Q: The surface this binder covers is a stretch of strands and loops, rich in arginine and histidine, on a RimM N-terminal domain-containing protein from a Gemmatimonadota bacterium.

The target sequence: MAREGRDADRYGALAPQEGRRTRQINASARDARRVVGRLRKPHGQHGEVAVFPLVEKPGTVFVPKARLYVLDEDRKVVAGPLVIARRRSYHREWLLGFEGVTSREAVEAWRDQLVAVDE

The starting minibinder, 69 residues long: RRRDFGENAEALFEYLDETEDYDEQDRVPAEINRIARARGYRLEDLDQDETTRILRDAAREYLRRRAAQ

How do they meet?

A: Binder helix 1 lies against target Arg40, Lys41 and Tyr90 to Arg92. Helix 2 runs from the target's His43 to Gln45 loop across to Ser89 and Tyr90, and helix 3 reaches target Pro53, Trp94 and Ser89 to Arg92. All structures and binding effects here are model predictions, so experiments might show otherwise.

Q: How would binding shift if the binder took on D26L?

A: It would likely weaken greatly. Binder Asp26 rests on target Gly44 and hydrogen bonds to the Gln45 backbone. Leucine's side chain cannot make that bond, which may matter, but this candidate has no reliable pose to check.

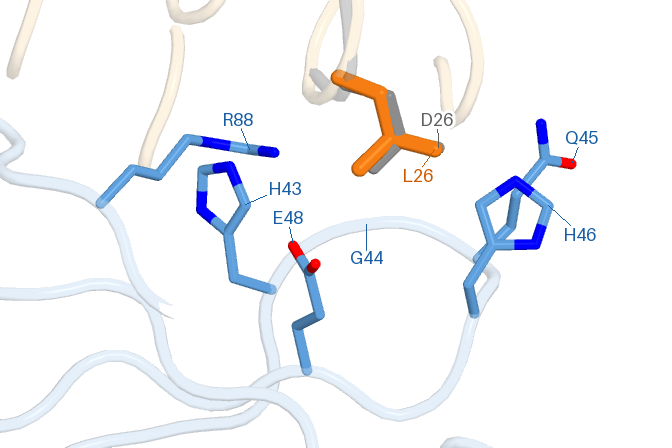
D26L near target Gly44, Gln45 and Glu48, with the old side chain gray, the new one orange and target residues blue. Each close-up shows one of several predicted models, with close polar atoms joined by dashes; the text counts only contacts that most of the models share.

Q: After D26Q, how well does it bind?

A: Probably less well than the start. Glutamine removes a negative charge near target Glu48 but finds no lasting contact. The pose moves, and binder Gln25 stops resting on target Gly44. Polarity alone seems insufficient here.

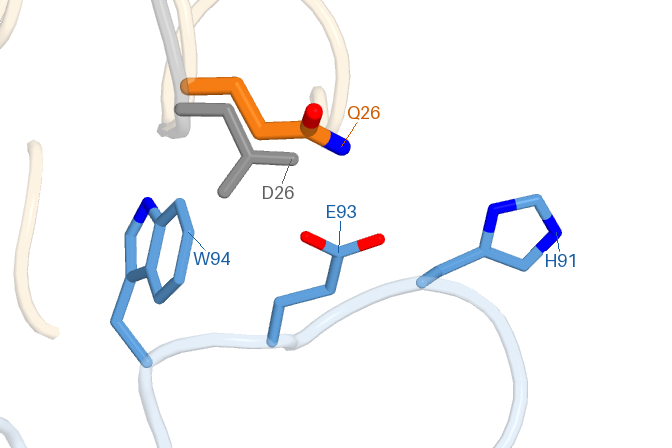
D26Q, with target His91, Glu93 and Trp94.

Q: Does Q25A+N33Y improve affinity?

A: No, predicted affinity drops sharply. The side chain of binder Gln25 hydrogen bonds to target Arg104 and the Gly44 backbone, and binder Asn33 to the target's Ser89 backbone. Both helix 2 amides are replaced, and the resulting placement is uncertain, so neither substitution can be singled out.

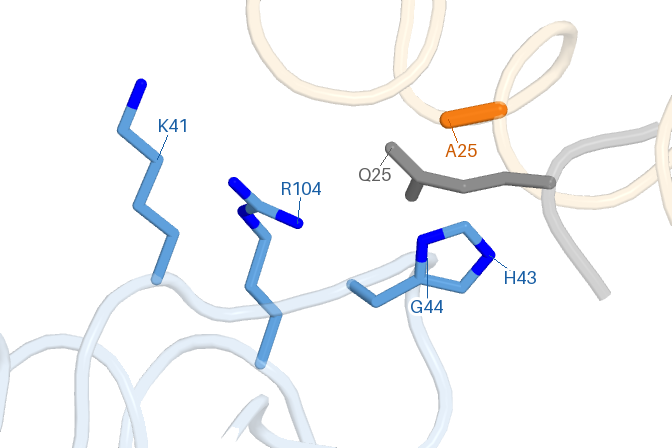
Q25A, with target His43, Gly44 and Arg104.

Q: Suppose someone swaps in Q48F. Is that an upgrade?

A: No, a predicted downgrade. In helix 3, binder Gln48 touches target Pro53 and hydrogen bonds to Trp94 and the Arg92 backbone. Phenylalanine lies against target Phe52, Pro53 and Arg92, but this apparently fails to repay the lost bonds. Binder Asp26 also trades its bond to target Gln45 for one to Arg88.

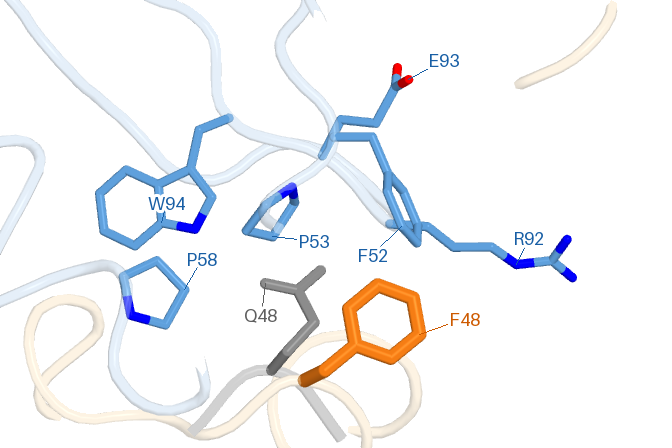
Q48F, with target Phe52, Pro53, Arg92 and Trp94.

Q: How would binding shift with P29S?

A: It would probably strengthen, and this becomes the running best. Binder Pro29, in helix 2, only leans on target Tyr90. Serine keeps that contact, hydrogen bonds to target His43 and Arg88, and also reaches Arg88 through its backbone. A small hydroxyl seems to suit this polar spot, and removing proline may ease the helix. The gain comes although binder Gln25 gives up some contacts, including target Arg104.

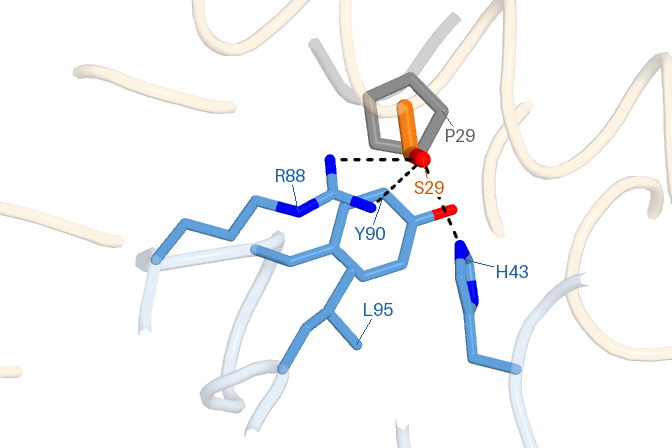
P29S, with target His43, Arg88 and Tyr90.

Q: After S29W on that design, how well does it bind?

A: Probably far less well. Tryptophan meets target Tyr90 and His91 but forfeits serine's hydrogen bonds. Binder Asp26 leaves target Gly44 and Gln45 for a salt bridge with Arg88, suggesting that the bulky ring disturbs how helix 2 sits.

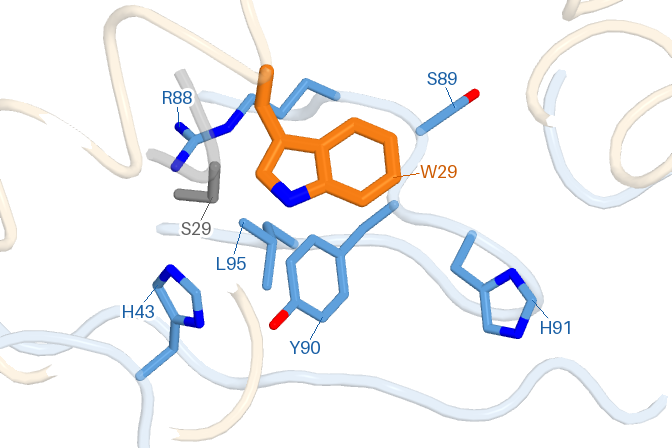
S29W, with target His43, Arg88, Tyr90 and His91.

Q: Does Q25S+R37L improve on the running best?

A: No, computed affinity falls steeply. Binder Gln25 lies against target His43 and bonds to the Gly44 backbone, whereas the shorter serine only grazes His43. Binder Asp26 also loses target Gly44 and Gln45. Binder position 37 makes no lasting contact either way, so lost reach at 25 is the likelier cause, though the pair cannot prove it.

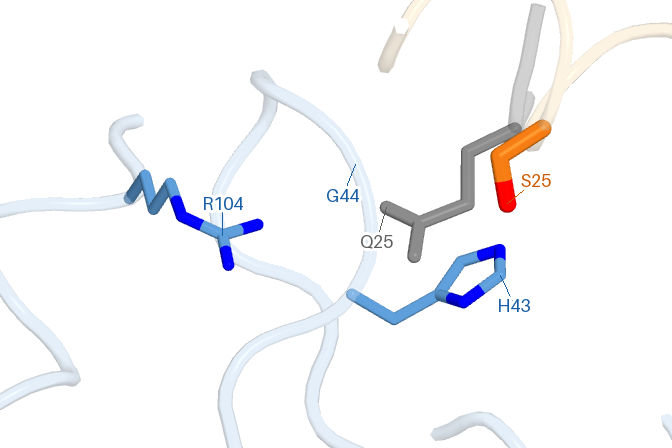
Q25S, with target His43, Gly44 and Arg104.

Q: Would swapping in D17A+Q25M be an upgrade?

A: No, a large downgrade is predicted. Binder Asp17, in helix 1, forms salt bridges with target Arg40 and Lys41. Alanine has no charge for those, and methionine lacks the amide that binder Gln25 offers target Gly44. No trustworthy pose emerges, and each substitution's share is unknown.

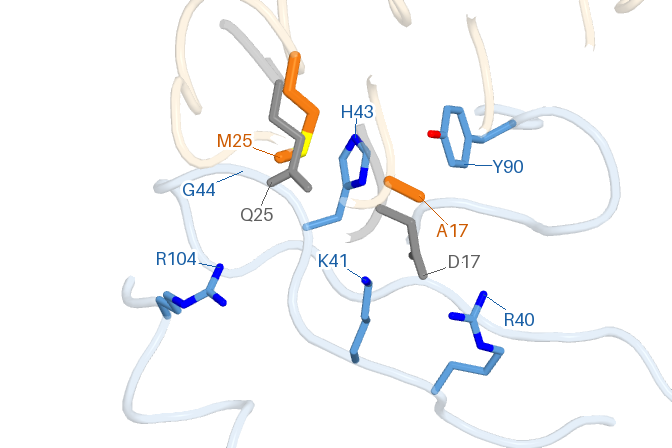
D17A+Q25M, with target Arg40, Lys41, His43 and Gly44.

Q: How would binding shift if the binder took on S29T?

A: It would likely weaken. Threonine still touches target Tyr90 but, despite its hydroxyl, loses the bonds to His43 and Arg88. Binder Asp26 again moves from target Gly44 and Gln45 to Arg88. Even an extra methyl may keep the hydroxyl from lining up.

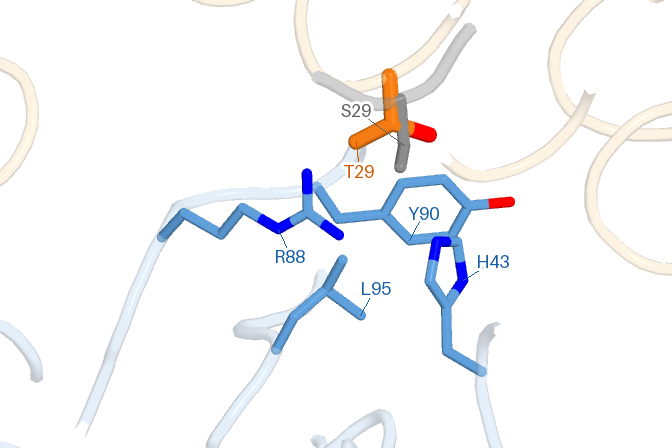
S29T, with target His43, Arg88 and Tyr90.

Q: After D26G, how well does it bind?

A: Probably much less well. Glycine merely brushes target His43, Gly44 and Arg88, without aspartate's bond to the Gln45 backbone, and binder Asp17 loses its salt bridge to target Lys41. Glycine's flexibility may also loosen helix 2.

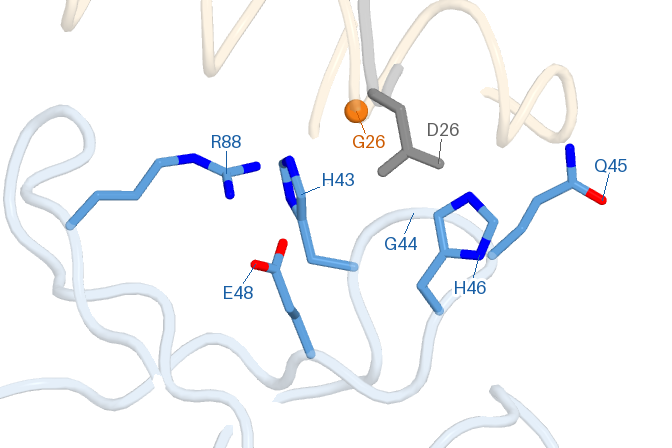
D26G, with target His43, Gly44, Gln45 and Arg88.

Q: Does F13Y+D26E improve affinity?

A: Yes, predicted affinity improves, and both join P29S in the running best. Binder Tyr13 sits on target Tyr90 and His91, as phenylalanine does. Binder Glu26 keeps target Gly44 and now touches and hydrogen bonds to His46, though it stays near the like charge of Glu48. Elsewhere, binder Glu44 gains target Arg87 and Trp94, while binder Gln48 loses target Pro53. Glutamate's longer reach is a plausible explanation, but neither substitution is tested alone.

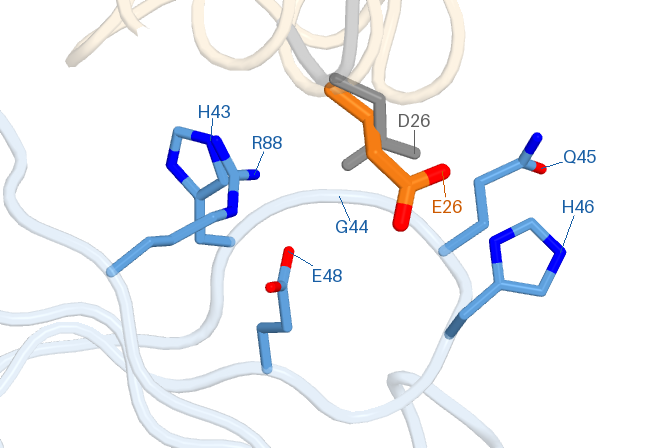
D26E, with target Gly44, His46 and Glu48.

Q: Suppose Q25S goes into that design alone. Is it an upgrade?

A: No, a modelled downgrade. Serine skims target His43 and Tyr90 and loses the Gly44 backbone bond. Binder Glu26 lets go of target Gly44 and His46, and binder Tyr22 of target Arg104. Glutamine thus appears to help hold its neighbours in place.

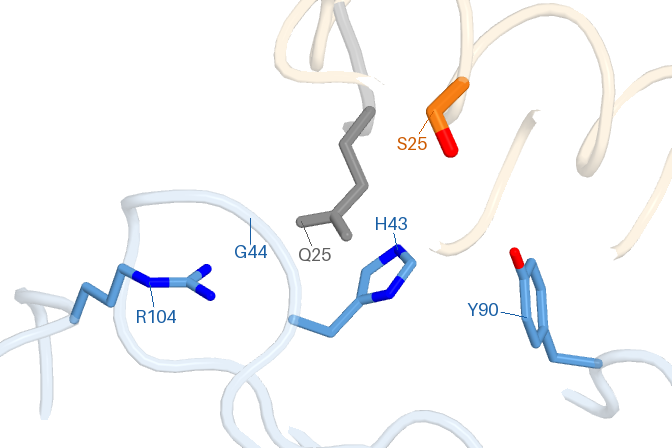
Q25S, with target His43, Gly44, Tyr90 and Arg104.

Q: How would binding shift with Q25A+S29Y?

A: It would likely weaken a great deal. Binder Ala25 has no stable contact, while binder Tyr29 presses against target His43, Tyr90 and Leu95 without serine's hydrogen bonds. Binder Glu26 again leaves target Gly44 and His46. The added packing seems a poor exchange for polar bonds, though the two effects cannot be separated.

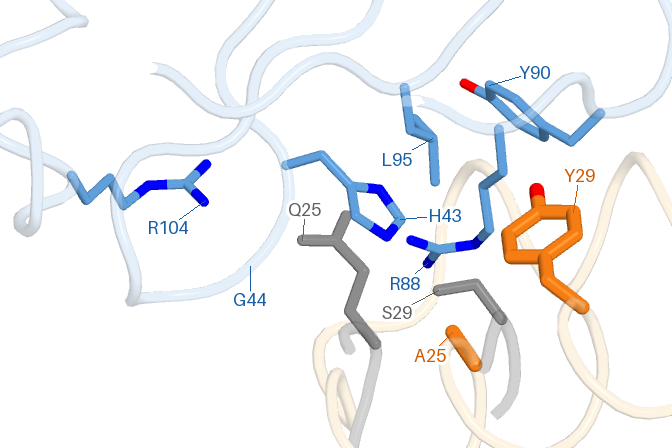
Q25A+S29Y, with target His43, Gly44, Tyr90 and Leu95.

Q: After D17N+T51D, how well does it bind?

A: Probably about as well as before, so neither is kept. Binder Asn17 loses the salt bridge to target Arg40, keeps its backbone bond to Lys41 and gains a hydrogen bond to Tyr90. In helix 3, binder Thr51 hardly reaches target Ser89, whereas aspartate bonds to Ser89 and Trp94. A loss and a gain may cancel, or both may matter little.

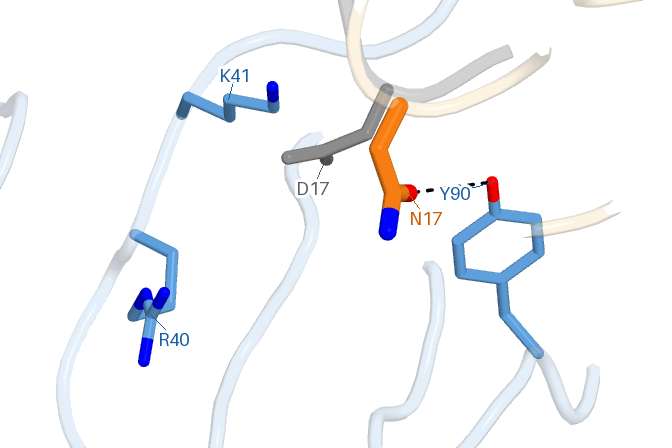
D17N, with target Arg40, Lys41 and Tyr90.

Q: Does L55Q improve affinity?

A: Yes, computed affinity improves, and L55Q enters the running best. Binder Leu55, in helix 3, covers target Ser89, Tyr90 and His91. Glutamine stays against Ser89 and Tyr90 and adds a hydrogen bond to Ser89, so this spot seems to reward a side chain that both packs and bonds. Binder Leu43 also moves from target Ser89 to Arg87 and Trp94.

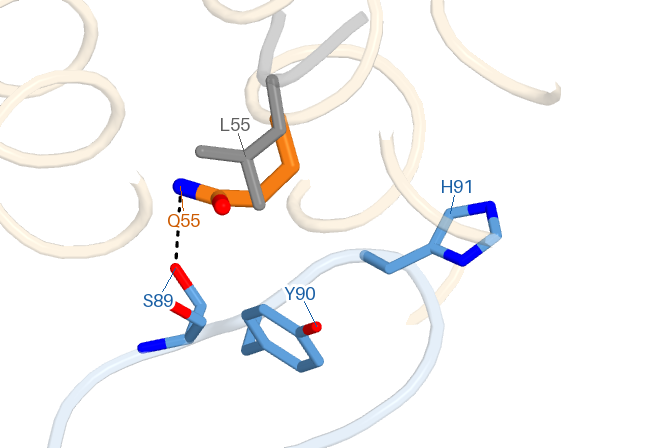
L55Q, with target Ser89, Tyr90 and His91.

Q: With binder Gln55 in place, would Q25S be an upgrade?

A: No, a large predicted downgrade. Serine again makes only glancing contact with target His43 and Tyr90, and binder Glu26 loses target Gly44 and its bond to the Gln45 backbone. New bonds from binder Gln48 and Gln55 to the target's His91 backbone apparently cannot compensate.

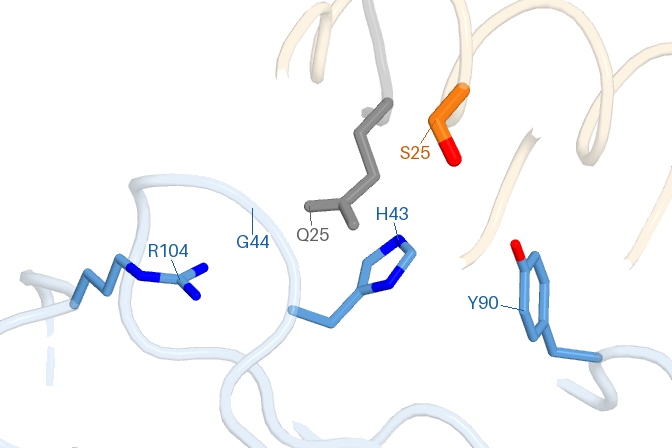
Q25S, with target His43, Gly44 and Tyr90.

Q: How would binding shift if the binder took on Y13W+Q55F?

A: It would likely weaken. Binder Trp13 keeps target Tyr90 and His91, while binder Phe55 covers target Ser89 to His91 but cannot hydrogen bond to Ser89. Binder Glu10 loses its bond to target His91, and binder Glu44 its salt bridge to target Arg87. These polar losses may explain the drop, but either substitution could be responsible.

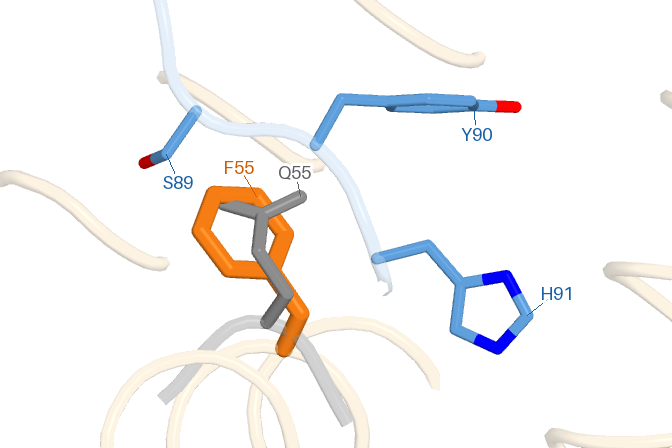
Q55F, with target Ser89, Tyr90 and His91.

Q: After Q48F on the running best, how well does it bind?

A: Probably less well. The ring contacts target Pro53, Pro58, Arg92, Glu93 and Trp94, yet gives up glutamine's bonds to Trp94 and the Arg92 backbone. Binder Thr52 also leaves target Arg92. As in the starting design, broader packing seems worth less than the amide.

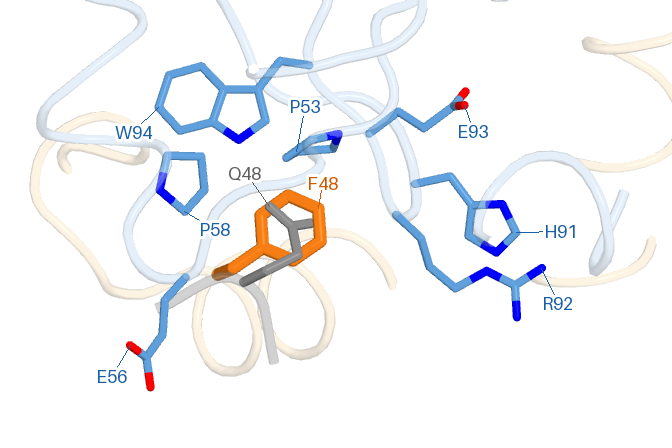
Q48F, with target Pro53, Pro58, Arg92 and Trp94.

Q: Which candidate is best overall?

A: The one carrying F13Y+D26E+P29S+L55Q, which is predicted to bind far better than the start and has a confidently modelled interface.

Its sequence: RRRDFGENAEALYEYLDETEDYDEQERVSAEINRIARARGYRLEDLDQDETTRIQRDAAREYLRRRAAQ

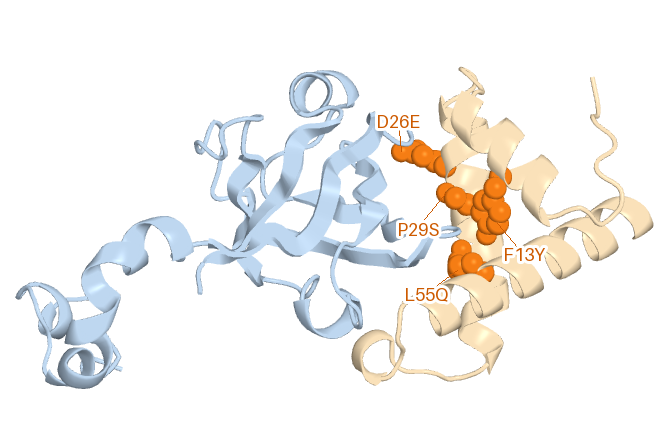
The whole final complex, with the target pale blue, the binder pale orange and the side chains of F13Y+D26E+P29S+L55Q as orange spheres.

Q: What does this target want from a binder?

A: The predictions favor polar side chains of well-matched length, especially on binder helix 2. They favor glutamine at 25 to reach the target's Gly44 backbone, an acid at 26 against the target's Gly44 to His46 loop despite nearby Glu48, and a small serine at 29 for target His43 and Arg88.

On binder helix 3, they favor glutamine at 48 for target Arg92 and Trp94, and at 55 for target Ser89. On helix 1, the best design has an aromatic ring at 13 against target Tyr90 and His91, with acids at 10 and 17 facing basic residues, though the need for those charges is not isolated. Binder Tyr13 and Glu26 are supported only as a pair.

The predictions argue against shortening binder position 25, removing the acid at 26, enlarging serine at 29, or trading the amide at 48, and possibly 55, for an aromatic ring. Many weaker candidates also pull binder residue 26 away from target Gly44, so designs that preserve that loop contact appear favored.